The target is a DUF2642 domain-containing protein from Fusobacterium, and the sequence used here may be just one domain of it. The binder is a nanobody of 119 residues, aimed at a site where a helix runs through a short loop into a group of strands.

Target sequence: MKELLQKLAWKKCHIATVNHKFRDVTILDVADGFVLIETDEKEKVLINLQFVRVVVEAKEDALPPVFVPHDL

Starting nanobody: EVQLVESGGGLVQPGGSLTLSCAASGFSVRYSSGAWYRQAPGKKRELVAGILSGGGTNYMDSVKGRFTISRDNAKNSVYLQMNSLRAEDTAVYYCAAADLRSPDFKMYWGQGTLVTVSS

Backbone model:
């Protein structure tokens, strides 16, 4: 997980956790078992990697509500 | 006051090389995550390269093998080494950094440096 997330550094992504879904967030860093993201509202969030289920790079040509498939 | 200042841009012929520098003041790049973006006239700003605090890097496909992002903690700077430059690399280049030691992980942008690759 960590090495794959590093390849998405500074890219816009969708992240699904066990209890929350983050749309259109930017991955700023991955360290110490956490991923640091910035939301569209410019909020910084630390997410424990233990709870991350799915990470998908956001595509610029998709409609804004495009999201990680729910059945994952 | 925190600032990021880009330098090293200029006019270069195709196939040439440039080194862009991004000097930080007011925080330490040792504990930062950084990136270079570029914007050509009439185009959207795009990520060129990123570097995480732990040293992990990524690059856009068109610059892989030609560009190298790096960090020099002693000079408190982030660099973009650009080799084998092409006309399509012409753009204003911006550095960005997230200060991981700040309580709110503040993010900063430079004002940009122009790179022109003359064909």
């Amino acid at each position: 997980m960590k090495e794959l997330l590093q390849k998405l550094a500074w890219k816009k992504c969708h992240i699904a956790t066990v209890n929350h879904k983050f749309r259109d967030v930017t991955i700023l860093d991955v360290a110490d078992g956490f991923v640091l993201i910035e939301t569209d509202e410019k909020e910084k969030v630390l997410i424990n990697l233990q709870f991350v289920r799915v990470v998908v790079e956001a595509k610029e040509d998709a409609l804004p509500p495009v999201f990680v498939p729910h059945d994952l | 006051e925190v600032q990021l200042v880009e330098s090293g841009g200029g006019l270069v012929q195709p196939g040439g090389s440039l080194t862009l520098s991004c000097a930080a003041s007011g925080f330490s790049v040792r504990y930062s995550s950084g990136a270079w973006y570029r914007q050509a006239p009439g185009k959207k700003r795009e990520l060129v390269a990123g570097i995480l605090s732990g040293g992990g890097t990524n690059y856009m496909d068109s610059v892989k093998g030609r560009f190298t992002i790096s960090r020099d903690n002693a000079k408190n700077s982030v660099y973009l080494q650009m080799n084998s430059l092409r006309a399509e690399d012409t753009a204003v280049y911006y550095c960005a950094a997230a200060d991981l030691r700040s309580p709110d992980f503040k993010m900063y942008w430079g004002q940009g440096t122009l790179v022109t690759v003359s064909s």

Residues are numbered sequentially along each chain, without an antibody numbering scheme. Every structure and effect on binding here is a computed estimate, and none has been measured.

In the starting complex, the target's W10 is surrounded by the binder's S33, A35, Y37, L47, A96, A98 and M107, and it hydrogen bonds to S33 and the backbone of G34. From CDR2, L52, S53 and N58 reach the end of the target's helix, the loop after it and the strand around D29. From CDR3, L100 meets the target's D29, and F105 rests on its L36 and K44. Each design below is made from the best one so far, called the parent.

F105Y in the binder, compared with the parent, produces about the same predicted binding. Either ring lies against the target's L36 and K44, so the added hydroxyl seems to matter little. Elsewhere, the binder's own K44 gains a salt bridge to the target's E60, and S33 loses contact with the target's D29. The parent keeps F105.

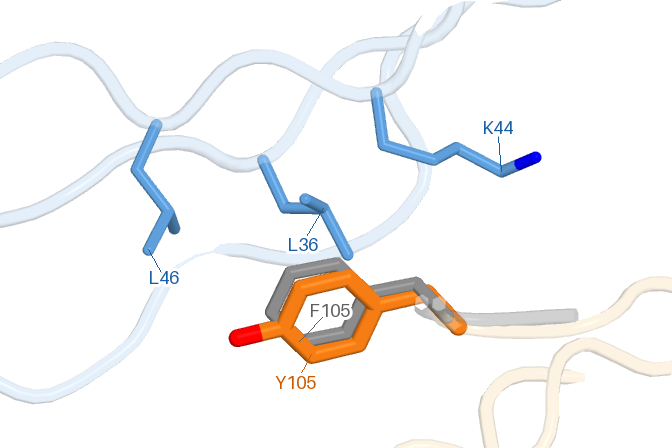
F105Y, with the old side chain in gray, the new one in orange and the target's L36, K44 and L46 in blue. Dashes in these pictures mark polar contacts in a single prediction; the discussion ignores those that don't recur across predictions.

In models of the complex, the A98G variant binds far less favorably than the parent. The methyl group of A98 in CDR3 touches the target's W10 and L28, and without it the binder has no reliable placement. Glycine may leave a gap in this hydrophobic patch, make the loop more flexible, or both.

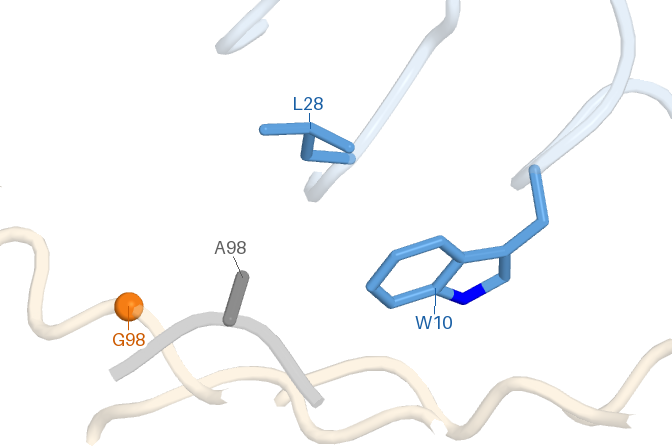
A98G beside the target's W10 and L28.

The G34P replacement is predicted to hurt binding badly. In the parent, this CDR1 residue hydrogen bonds to the target's W10 through its backbone. The variant gives no dependable structure of the complex, but proline lacks an amide hydrogen and restricts the backbone's angles, which could distort this stretch of chain.

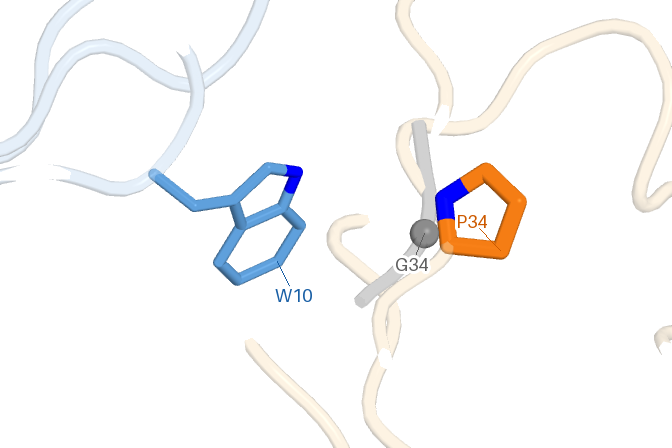
G34P laid onto the parent's pose, with the target's W10.

For L52F, the computed verdict is a large gain. Leucine at this CDR2 position touches the target's Q6, A9, D29 and V30, and phenylalanine keeps them all while reaching I27 and L28. The broad ring probably fills the space between helix and strand more completely. The binder's N58 also picks up the target's L8, although Y37 loses a hydrogen bond to the backbone of the target's W10, and L47 parts from the target's K11. This design becomes the parent.

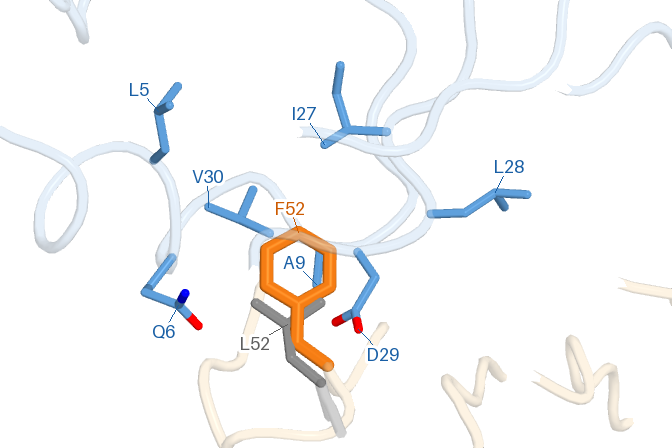
L52F among the target's Q6, A9, I27, L28, D29 and V30.

S33Y/A35L produces much looser predicted binding than the parent. Both original CDR1 residues sit against the target's W10, and S33 hydrogen bonds to it and to the backbone of the target's L28. With the larger pair, the binder cannot be placed with any certainty. Crowding around the tryptophan is plausible, though either replacement could be responsible.

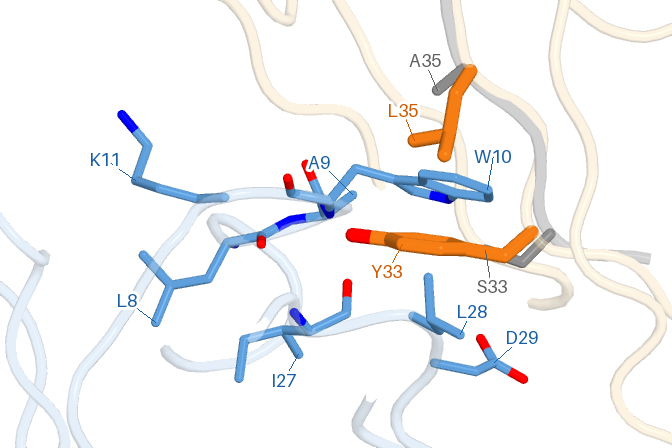
S33Y/A35L superimposed on the parent's pose, near the target's W10, L28 and D29.

The A96M variant is modelled as binding far less favorably than the parent. A96, at the base of CDR3, is another small residue lining the space for the target's W10. No convincing complex emerges with methionine, whose long side chain may need room that the tryptophan already occupies.

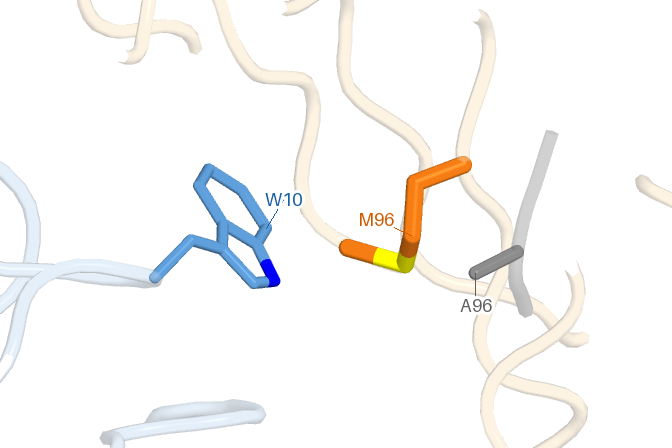
A96M next to the target's W10.

The I51L/N58I pair is expected to hurt binding severely. In the parent's CDR2, I51 only grazes the target's A9 and W10, whereas N58 lies along K7, L8 and A9 and hydrogen bonds to the A9 backbone. An isoleucine side chain cannot make that bond. This is a possible cause, but the variant's position is unresolved and the two effects cannot be separated.

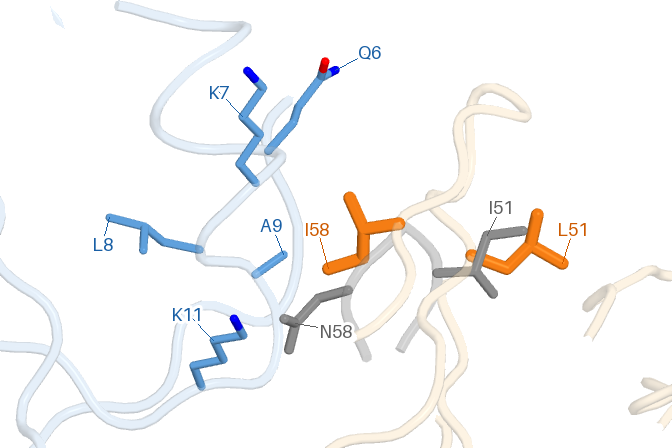
I51L/N58I with the target's Q6, K7, L8, A9 and K11.

For S33R/S53E, the prediction is a large loss. The binder's S33 hydrogen bonds to the target's W10 and L28, and S53 does so to D29, while the variant finds no clear way to sit. Both replacements put long, charged side chains where short ones fit. Arginine may crowd the tryptophan, and glutamate may be repelled by the aspartate.

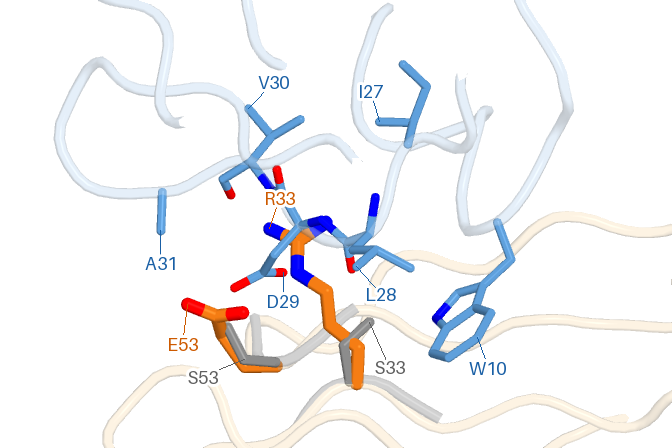
S33R/S53E laid over the parent's pose, with the target's W10 and I27 through A31.

S53N on its own produces far looser computed binding than the parent. S53 engages the target's D29 with both backbone and side-chain hydrogen bonds, and no trustworthy arrangement appears with asparagine. Since asparagine can also donate hydrogen bonds, the result suggests that serine's short reach and geometry matter here, beyond its polarity.

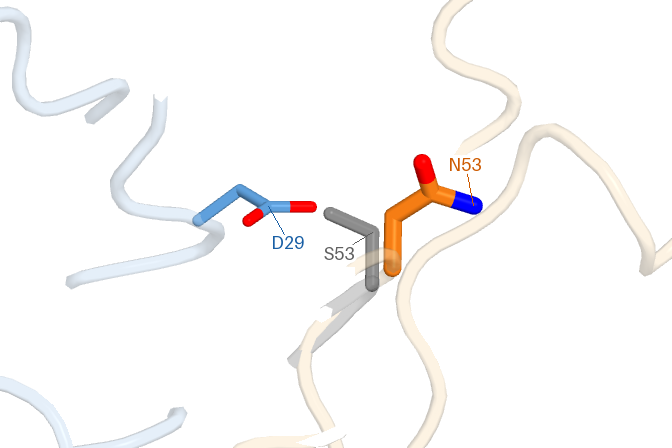
S53N facing the target's D29.

In the modelled complex, the A97M/M107Y variant binds less favorably than the parent. CDR3 position 97 hardly meets the target's W10 with either side chain. At 107, tyrosine stays on W10 but gives up methionine's contact with the target's L28, reaching instead to its K44 and E38 and hydrogen bonding to the latter. The binder's F105 also loses the target's L46. The new polar contacts may not repay the lost hydrophobic ones, though A97M could contribute too.

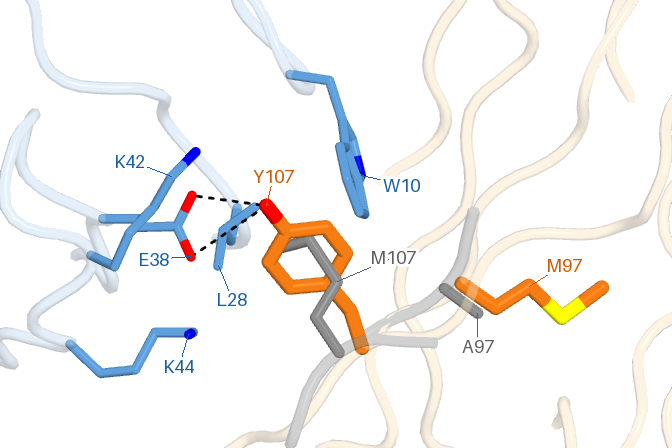
A97M/M107Y with the target's W10, L28, E38 and K44.

The G34A replacement is predicted to help binding. Alanine preserves the backbone hydrogen bond to the target's W10, and the only difference in contacts is that the binder's N58 leaves the target's K7, so contacts do not explain the gain. Alanine may steady CDR1 without imposing the severe constraints of proline. G34A joins L52F in the parent.

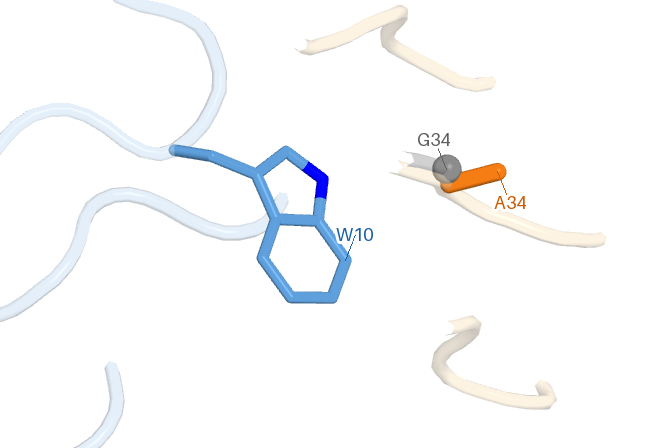
G34A alongside the target's W10.

For I51G, the computed verdict is a loss. Neither residue makes much contact with the target's A9 or W10. Nearby, the binder's T57 gains a backbone-to-backbone hydrogen bond with the target's Q6, while F52 loses a contact with the target's L8. Isoleucine may act indirectly, supporting the shape of CDR2 in a way that glycine cannot.

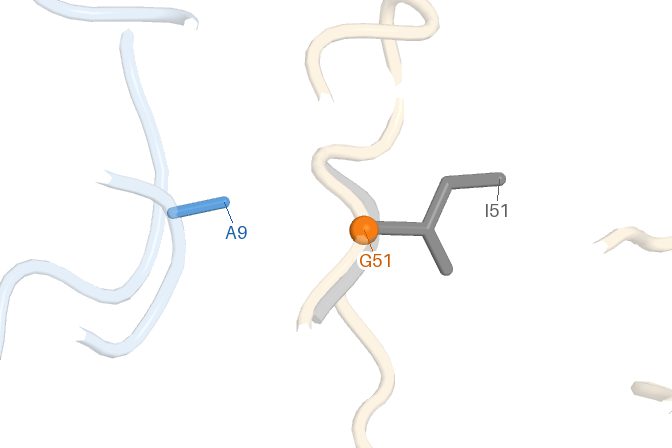
I51G near the target's A9.

D104P/M107Y produces much looser predicted binding than the parent. In the parent's CDR3, D104 just brushes the target's K44 and M107 covers its W10 and L28, but the variant's placement is too uncertain to read contacts from. Proline could bend the loop, and tyrosine could fit the patch poorly. M107Y is shared with an earlier unfavorable design, although neither tests it alone.

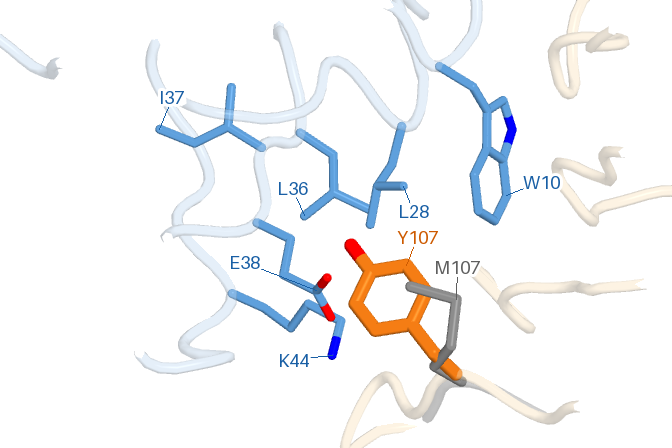
M107Y from this pair, laid onto the parent's pose near the target's W10, L28, E38 and K44.

Modelled on the current parent, the F105Y variant binds about as favorably as that parent does. The ring again rests on the target's L36 and K44 with or without its hydroxyl. Having L52F and G34A in place does not alter the earlier result, and F105 stays.

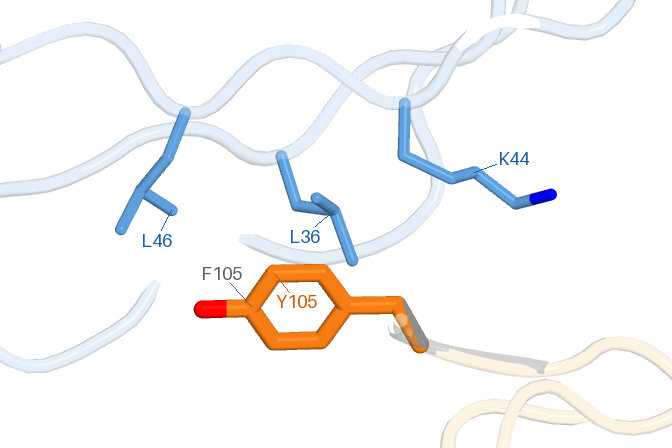
F105Y against the target's L36, K44 and L46.

The F105L replacement is expected to hurt binding greatly. Leucine still touches the target's K44 but no longer reaches L36, and the binder's N58 loses the target's L8. Given that tyrosine is tolerated here, hydrophobicity alone seems insufficient. The position probably needs the length and flat face of an aromatic ring to span the patch.

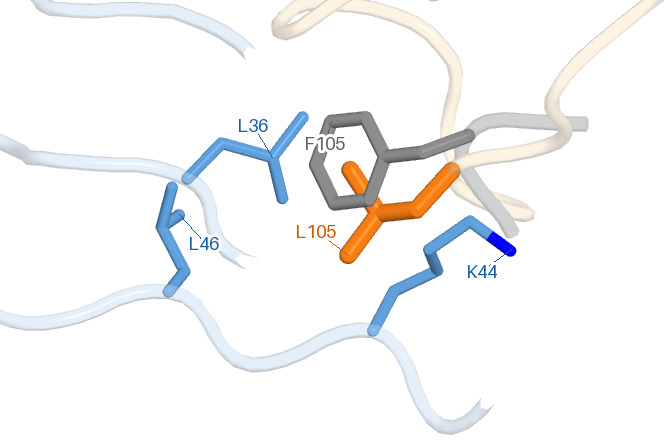
F105L with the target's L36, K44 and L46.

For G56Q/A98V, the prediction is a gain. In CDR2, G56 scarcely reaches the target's Q6 and A9, while glutamine settles against Q6. In CDR3, A98 has only slight contact with the target's W10 and L28 in this parent, and valine sits firmly against both. The binder's F105 adds a backbone hydrogen bond to the target's K44, while F52 loses contact with the target's L8. Each replacement appears to fill spare room, but neither can be credited alone. Both are carried forward.

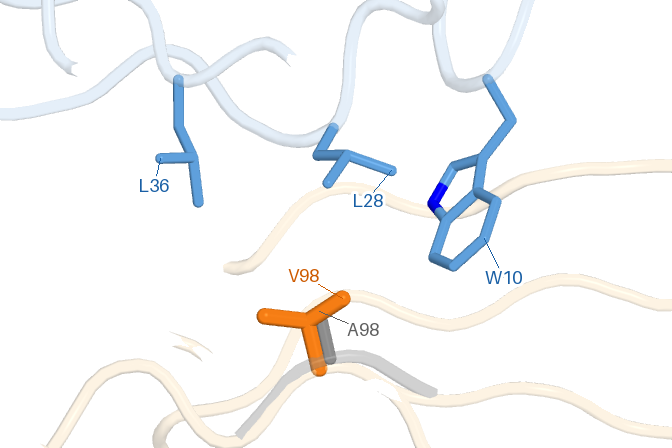
A98V from this pair, beside the target's W10, L28 and L36.

A35V/F105Y produces far looser computed binding than the parent. V35 still touches the target's W10, but the binder's Y37 and A96 no longer do. Y105 keeps the target's L36 and K44, including the backbone hydrogen bond, and loses L46. Because F105Y is roughly neutral in earlier parents, one reasonable inference is that valine wedges the tryptophan away from its other partners, though A35V is not tested alone. The parent is unchanged.

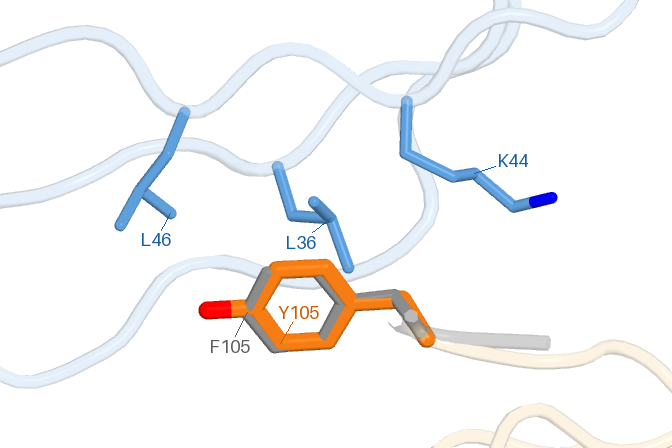
F105Y from this pair, near the target's L36, K44 and L46.

The best design overall carries G34A/L52F/G56Q/A98V. It is predicted to bind far better than the start, and its interface is modelled with confidence.

Final nanobody: EVQLVESGGGLVQPGGSLTLSCAASGFSVRYSSAAWYRQAPGKKRELVAGIFSGGQTNYMDSVKGRFTISRDNAKNSVYLQMNSLRAEDTAVYYCAAVDLRSPDFKMYWGQGTLVTVSS

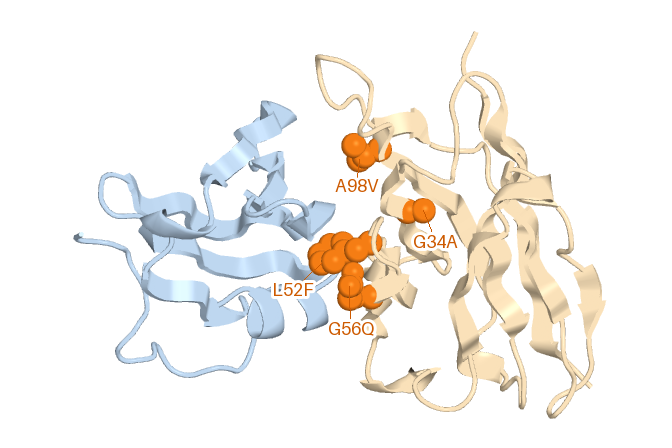
The whole final complex, with the target in pale blue, the binder in pale orange and the side chains that differ from the start as orange spheres.

Against this target, the predictions favor a close-fitting pocket for its W10, lined by the binder's small S33, A35 and A96 and completed by Y37, L47, V98 and M107. Every design that enlarges 33, 35 or 96 fares much worse, although only 96 is tested alone. Alanine is preferred to glycine at 34, and 98 appears to need a compact hydrophobic side chain facing the target's W10 and L28.

Around that pocket, the predictions favor aromatic rings: phenylalanine at binder position 52, between the target's helix and strand, and phenylalanine or tyrosine at 105, across its L36 and K44. They also favor keeping serine at 53 for its hydrogen bonds to the target's D29. Support for Q56, N58 and M107 in the binder is less direct, since it comes from paired replacements. The choices to avoid are proline at 34, glycine at 51 or 98, leucine at 105, longer side chains at 53, and added bulk where small residues already fit closely around the target's tryptophan.